Interviewer: The target is Cmr6, a type III-B CRISPR RAMP protein from Sulfolobus: MAKNLLSYLIASWIELMNNNNWNDNKKRELLVNLAKESSNVNLDSVIQYYEEIRHGISKYYKNCYVYKIKSAYRATFGRGDIFGTIPYEIGLSFNWIFNVPVIYGSQIKGAVRAIYRKKYKDDKIFDDKIGFTDAMPISKQNYIIYPEVMTPHYNNVKDETDVTPIPVLYPVVAPNVTFEFIYYSNLLDEKKEKDVREAIKDALILGIGAKTSSGYSYFILEGEPSTC

The starting minibinder is: MQKELKKLAKKIEELAEKSKGKLNKLLKELLQAVRIVIKKAKGDKKKEKYLAKKVKKLMSFAENGELTEEIVESIIVQIIMYFLYHSN

The predicted pose of the binder on its target:
């Protein structure tokens, strides 16, 4: 039986800090143990949740598509983008009921809306006719959470003697974890609805893909989206 | 900044005293995390500002009647992750 990952993280960190046991080795041990605990998380309840809600959604919404996105791992040590900072600042939260990391549907919607607005200028169709569920893991190879090493590199530091960067270990979504979310809408205009789905595809490529100015990606669309 | 942070910690304690169940547990955990970081961040303006920002965000949710278990948990994790990223 898997422990609640957030409760484990919080309790373990507080205990180490209160007992004056904090050091680099204990930090590494905490993050490794968090990763190991994530391998024991049972995803059946998440899978059942999506089966149930897509049935419910399809009864009331004209358009319903299931997207599966797989975490892919890419690091660039010359820095195009600072992946570890971006997910940490904008993002992956935990769903304590399902005991998994989560990408909130509102974040997915915002990314898609921004792409749509850039291409079509008018994004008012996103105000009340388009919905996205949260994205949560439905399969894993081993770990869901994984420690990742980052060397802090700061803007335009030209003299290495000014700063001695130290590699930092932090938790991220592990490679080869498949997340699911559902797009749904009551858009009647078939062209606009197709344009929305193209924006979803573009957002997955650009928002979590290699085609920002830095060119890296952490999620890849796994197959074509299927109808509910 | 230490005086401000200690005042903010006391406000968290007051919120916890008014709460029950899981929310009370999470607010007590937040208070412990905040007290730890106050000590560890002493003299580090970046860490002190980050902590103050997060606790003030929590207080804003509380004042608006919008504080939830998920918000408290998110703030705890953000504080821990920031510290993990920026600790020696």

Where do they meet?

Designer: Binder helices 2 and 4 cover the target's helical residues Leu6, Ile10, Trp13, Ile14 and Met17, reaching its loop residue Trp96 and a strand around Tyr170. All structures and outcomes here are computed predictions, untested by experiment.

Interviewer: Would Glu73Val with His86Asn, both in helix 4, bind better or worse than the parent sequence, our best so far?

Designer: Worse, by prediction. Glu73 lies against target Leu6 and Trp96, while His86 has no stable partner. The variant cannot be placed reliably, so neither edit can be singled out.

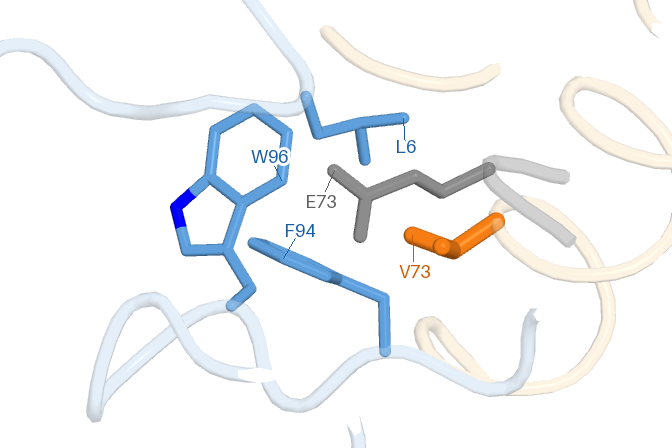
Glu73Val near target Leu6, Phe94 and Trp96, with the old side chain gray, the new orange and target residues blue. The close-ups each come from a single predicted structure, whose polar contacts are dashed; the text follows the consensus of the predictions, so the two can differ.

Interviewer: Does Glu69Tyr with Ile76Lys hurt or help?

Designer: It hurts predicted binding badly. In helix 4, Glu69 grazes target Trp96 and Ile76 rests on target Ile10. No dependable arrangement emerges, perhaps because lysine brings charge to a hydrophobic contact.

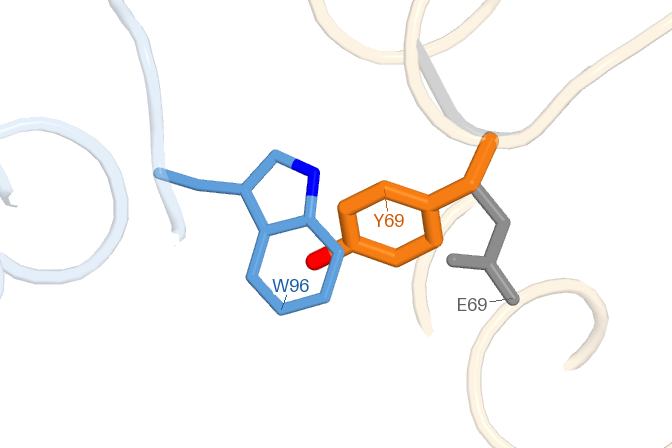
Glu69Tyr beside target Trp96, overlaid on the parent's pose.

Interviewer: Would Lys22Gln with Ala33Val, in helix 2, be a step backward?

Designer: No, a predicted step forward, and both edits enter the parent sequence. Gln22 keeps lysine's contact with target Trp96. Val33 settles against target Trp13, which alanine hardly reached, and the binder shifts. Valine may fill a gap, though either edit could contribute.

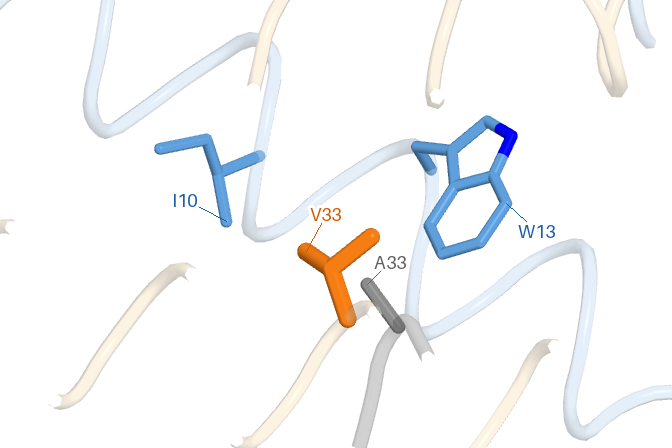
Ala33Val with target Ile10 and Trp13.

Interviewer: Leu26Phe with Leu84Tyr: gain, loss, or wash?

Designer: A large predicted loss, with no clear docking. Leu26 in helix 2 brushes target Leu6, while Leu84 in helix 4 nestles among target Trp13, Trp22 and Lys27. Aromatic rings may be too bulky at one or both sites.

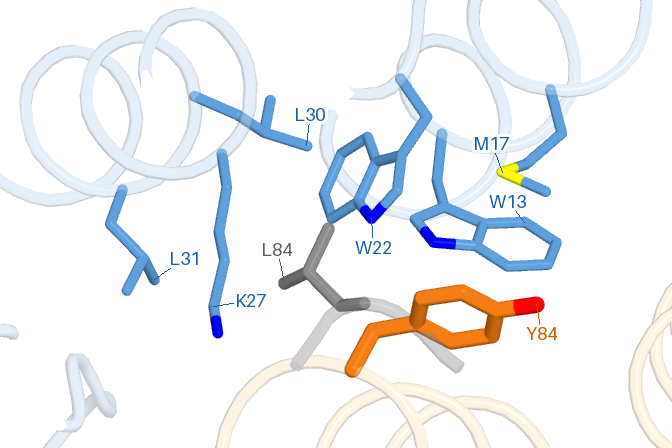
Leu84Tyr among target Trp13, Trp22 and Lys27.

Interviewer: Is the Glu73Asp, Val77Ala variant a stronger binder?

Designer: No, it is predicted to be far weaker, and its placement is uncertain. Glu73 now touches target Leu6 and Phe94, hydrogen bonding to the Phe94 backbone and Tyr104. A turn along, Val77 skims target Leu6, Ile90 and Leu92. Shorter side chains may fall out of reach.

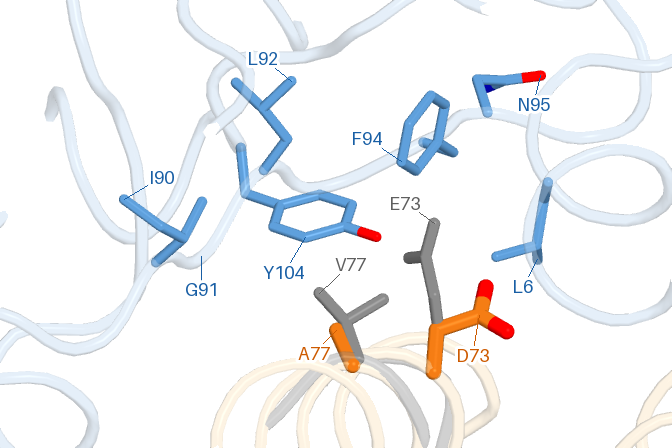
Glu73Asp and Val77Ala overlaid on the parent's pose, near target Leu6, Phe94 and Tyr104.

Interviewer: Would Lys57Gln with Met81Asn bind better or worse?

Designer: Much worse in the prediction, with no trustworthy pose. Lys57 in helix 3 makes no lasting contact, but Met81 in helix 4 meets target Ile90 and Pro171. Short, polar asparagine probably suits that nonpolar patch poorly.

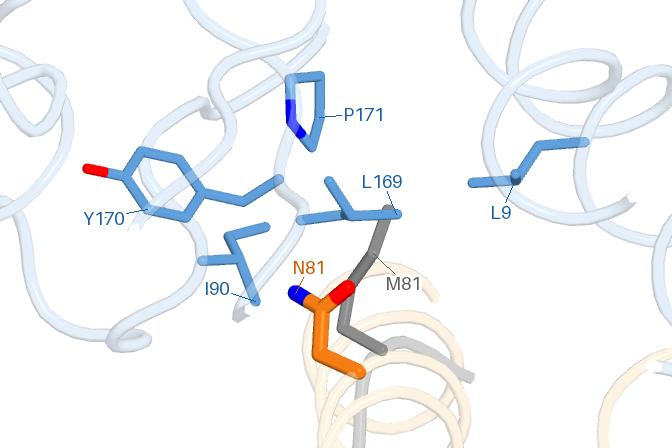
Met81Asn near target Ile90 and Pro171.

Interviewer: Does Glu73Lys with Ile80Arg help or hurt?

Designer: It hurts modelled binding severely, leaving the complex unresolved. Lysine cannot accept hydrogen bonds as Glu73 can. Ile80, in helix 4, sits against target Ile10 and Trp13, where burying arginine's charge is likely costly.

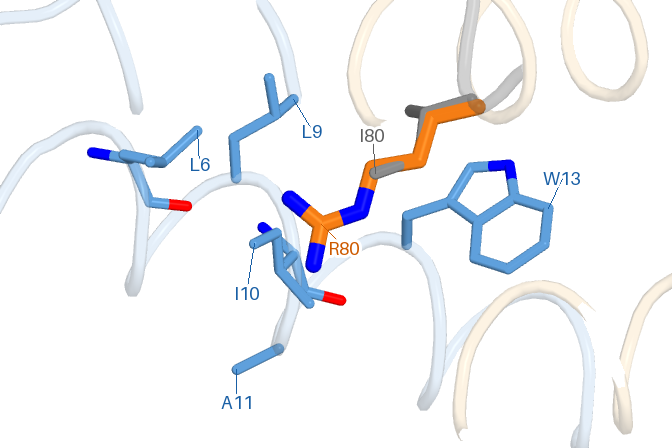
Ile80Arg overlaid on the parent's pose, near target Ile10 and Trp13.

Interviewer: Would Ile80Leu with Tyr85Lys be a step backward?

Designer: Yes, predicted binding worsens, and no pose is convincing. Leucine keeps position 80 hydrophobic but changes its branching. Lysine removes the helix 4 ring that covers target Val168 and Tyr170. Either could loosen the fit.

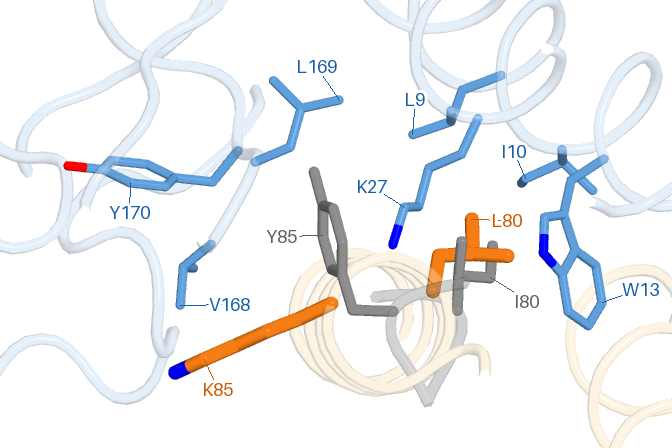
Tyr85Lys and Ile80Leu with target Ile10, Trp13, Val168 and Tyr170.

Interviewer: Quick check on Glu69Met with Glu70Asn: gain, loss, or wash?

Designer: A predicted gain, and both are carried forward. Met69 lies against target Trp96, which glutamate only grazed, and Asn70 turns a packing contact with target Tyr104 into a hydrogen bond. Both seem sensible matches: flexible nonpolar methionine for an indole ring, an amide for a tyrosine.

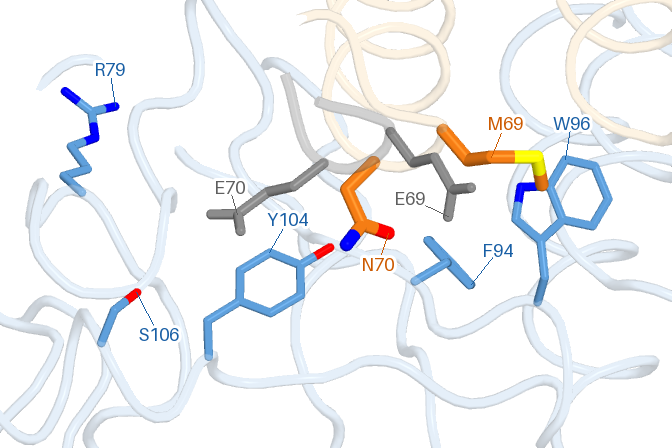
Glu70Asn and Glu69Met with target Trp96 and Tyr104.

Interviewer: Is the Glu29Trp, Ile36Phe variant stronger?

Designer: No, it is predicted to be weaker. On helix 2, Trp29 keeps target Ile10 and adds Leu6, Ser7 and Trp96. Phe36 keeps target Trp13, Ile14 and Met17 and adds Asn18. The binder shifts: its Gln22 and Lys25 gain target Ile97 and Trp96 respectively, while its Met69 loses Trp96. These contacts don't readily explain the decline.

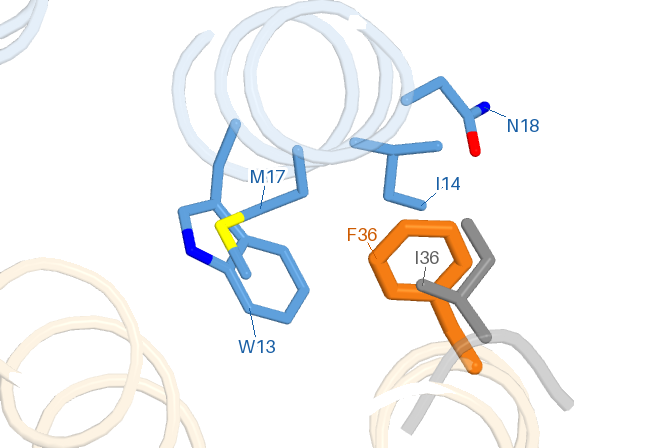
Ile36Phe with target Trp13, Ile14, Met17 and Asn18.

Interviewer: Would Glu73Ile with Leu84His bind better or worse?

Designer: Far worse, as modelled, with no reliable placement. Glu73 contacts target Leu6 and Phe94. Leu84 contacts target Trp13, Trp22 and Lys27, with a backbone hydrogen bond to Lys27. Histidine's polar ring may fit there poorly, though its effect isn't isolated.

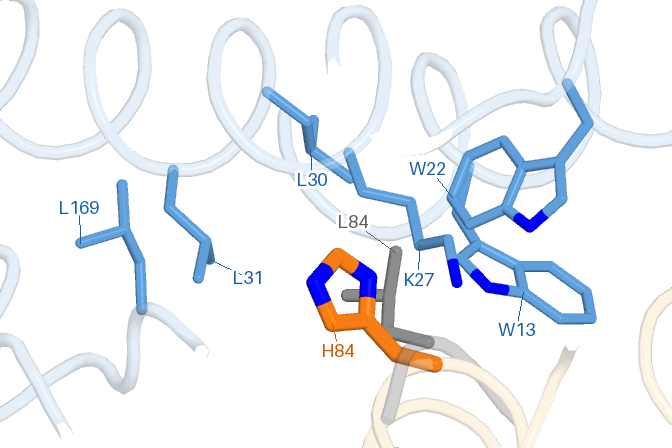
Leu84His among target Trp13, Trp22 and Lys27.

Interviewer: Does Lys40Tyr with Ile80Gln hurt or help?

Designer: It is expected to hurt greatly, and the docking becomes uncertain. Lys40 in helix 2 hydrogen bonds to the target's Met17 backbone and Asn20, which tyrosine may not reproduce. Glutamine puts a polar group where Ile80 meets hydrophobic target Leu9, Ile10 and Trp13.

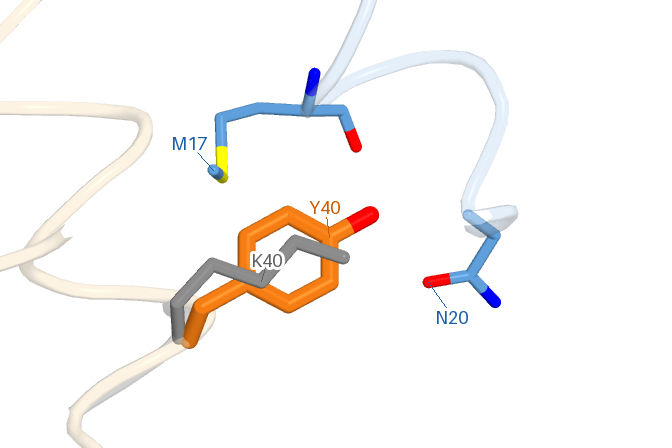
Lys40Tyr overlaid on the parent's pose, beside target Met17 and Asn20.

Interviewer: Would Ile36Val with Val37Ala set the binder back?

Designer: No, the prediction improves, and both join the parent sequence. Val36 retains target Trp13, Ile14 and Met17, while Ala37 largely withdraws from Trp13. Trimming helix 2 may let it seat better. As the pose shifts, binder Lys25, Val33 and Met69 gain target Trp96, Ile10 and Ile97 respectively, although binder Gln32 loses target Ile14 and binder Ser87 its hydrogen bond to target Trp22.

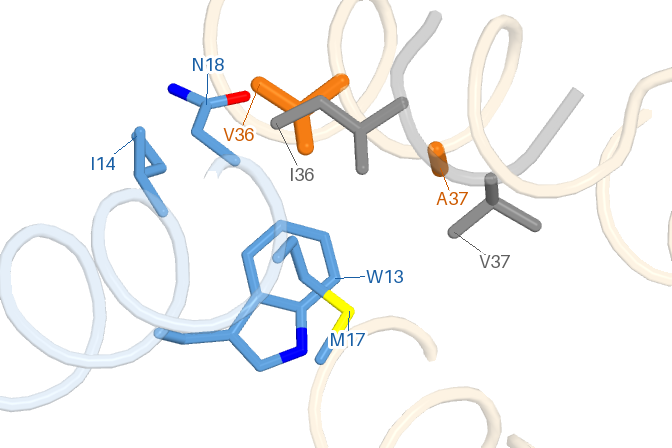
Ile36Val and Val37Ala with target Trp13, Ile14 and Met17.

Interviewer: Leu26His with Glu73Lys: gain, loss, or wash?

Designer: A heavy predicted loss. Leu26 now rests on target Trp96, whereas histidine finds no steady partner. Lys73 still touches target Leu6 and Trp96, but loses Asn95 and glutamate's hydrogen bond to the Trp96 backbone. Binder Lys25, Met69 and Val77 also lose contacts with that loop, which probably outweighs gains elsewhere.

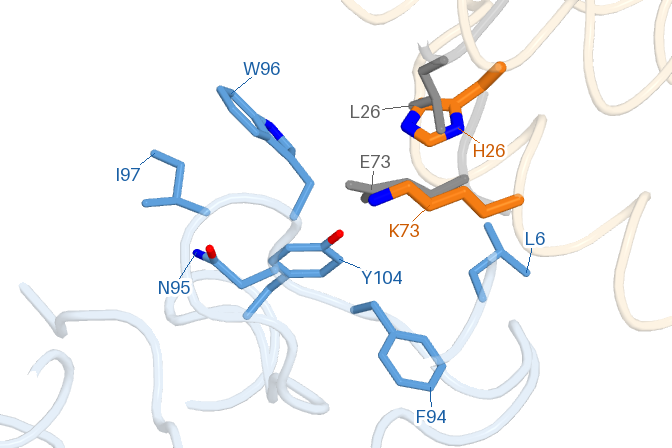
Glu73Lys and Leu26His with target Leu6, Asn95 and Trp96.

Interviewer: Is the Leu26Met, Val77Leu variant stronger?

Designer: No, computed binding is weaker. Met26 keeps target Trp96 and adds Leu6, and Leu77 keeps target Phe94 and adds Leu6 and Leu92. However, binder Lys25 loses target Trp96, binder Met69 loses target Ile97, and binder Gln22 trades packing on Trp96 for a hydrogen bond. Longer side chains may unsettle the fit against this loop.

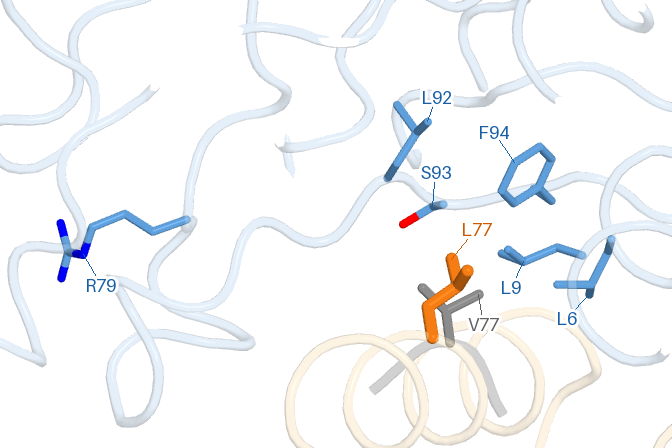
Val77Leu with target Leu6, Leu92 and Phe94.

Interviewer: Would Leu26Tyr with Val77Trp bind better or worse?

Designer: Far worse, by prediction. Trp77 reaches beyond target Phe94 to Leu6, Leu9, Leu34, Leu92 and Trp96, but the binder moves, and its positions 22, 25, 26 and 69 all let go of Trp96. The added bulk may pry them away.

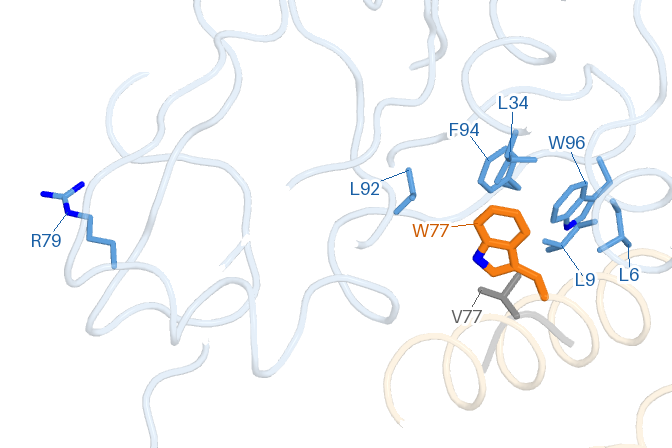
Val77Trp among target Leu6, Leu9, Leu92, Phe94 and Trp96.

Interviewer: Does Ile80Trp with Asn88Val help or hurt?

Designer: It hurts predicted binding sharply, with no credible pose. Asn88, in the binder's tail, only brushes target Trp22. Ile80 fits against target Leu9, Ile10 and Trp13, so crowding by tryptophan seems the likelier cause.

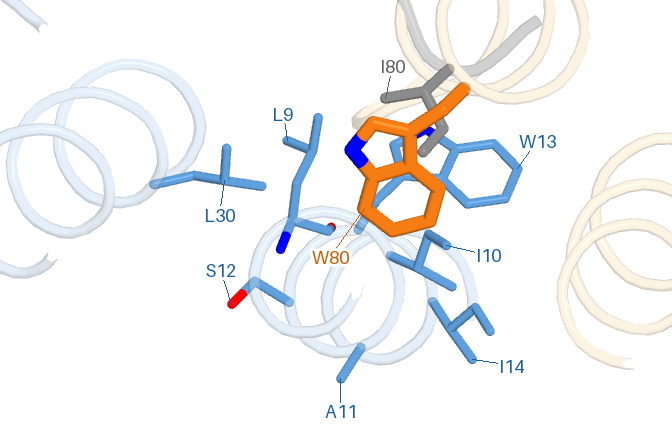
Ile80Trp overlaid on the parent's pose, near target Leu9, Ile10 and Trp13.

Interviewer: Which design comes out best?

Designer: The one carrying Lys22Gln, Ala33Val, Ile36Val, Val37Ala, Glu69Met and Glu70Asn. Its interface is confidently modelled, and it is predicted to bind far better than the start: MQKELKKLAKKIEELAEKSKGQLNKLLKELLQVVRVAIKKAKGDKKKEKYLAKKVKKLMSFAENGELTMNIVESIIVQIIMYFLYHSN

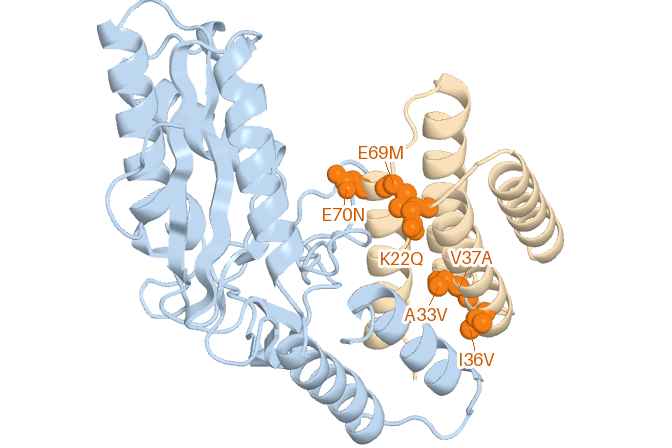
The final complex, with the target pale blue, the binder pale orange and changed side chains as orange spheres.

Interviewer: What does this target want from a binder?

Designer: The predictions favor modest hydrophobic side chains against the target helix bearing Ile10 and Trp13: binder Val33, Val36, Ile76, Ile80 and Leu84, with a small Ala37 alongside. Around the target's Trp96 loop, they favor binder Gln22, Leu26, Met69 and a compact Val77, plus Glu73 for its hydrogen bond. Binder Asn70 offers an amide near target Tyr104, binder Lys40 bonds to the target's Met17 backbone, and binder Met81 and Tyr85 cover the target strand.

They disfavor charged or polar replacements in the hydrophobic contacts, replacing Glu73, and large rings at binder positions 26, 29, 36, 77, 80 and 84, even when these add contacts. Because the edits come in pairs, each single-position preference remains an inference.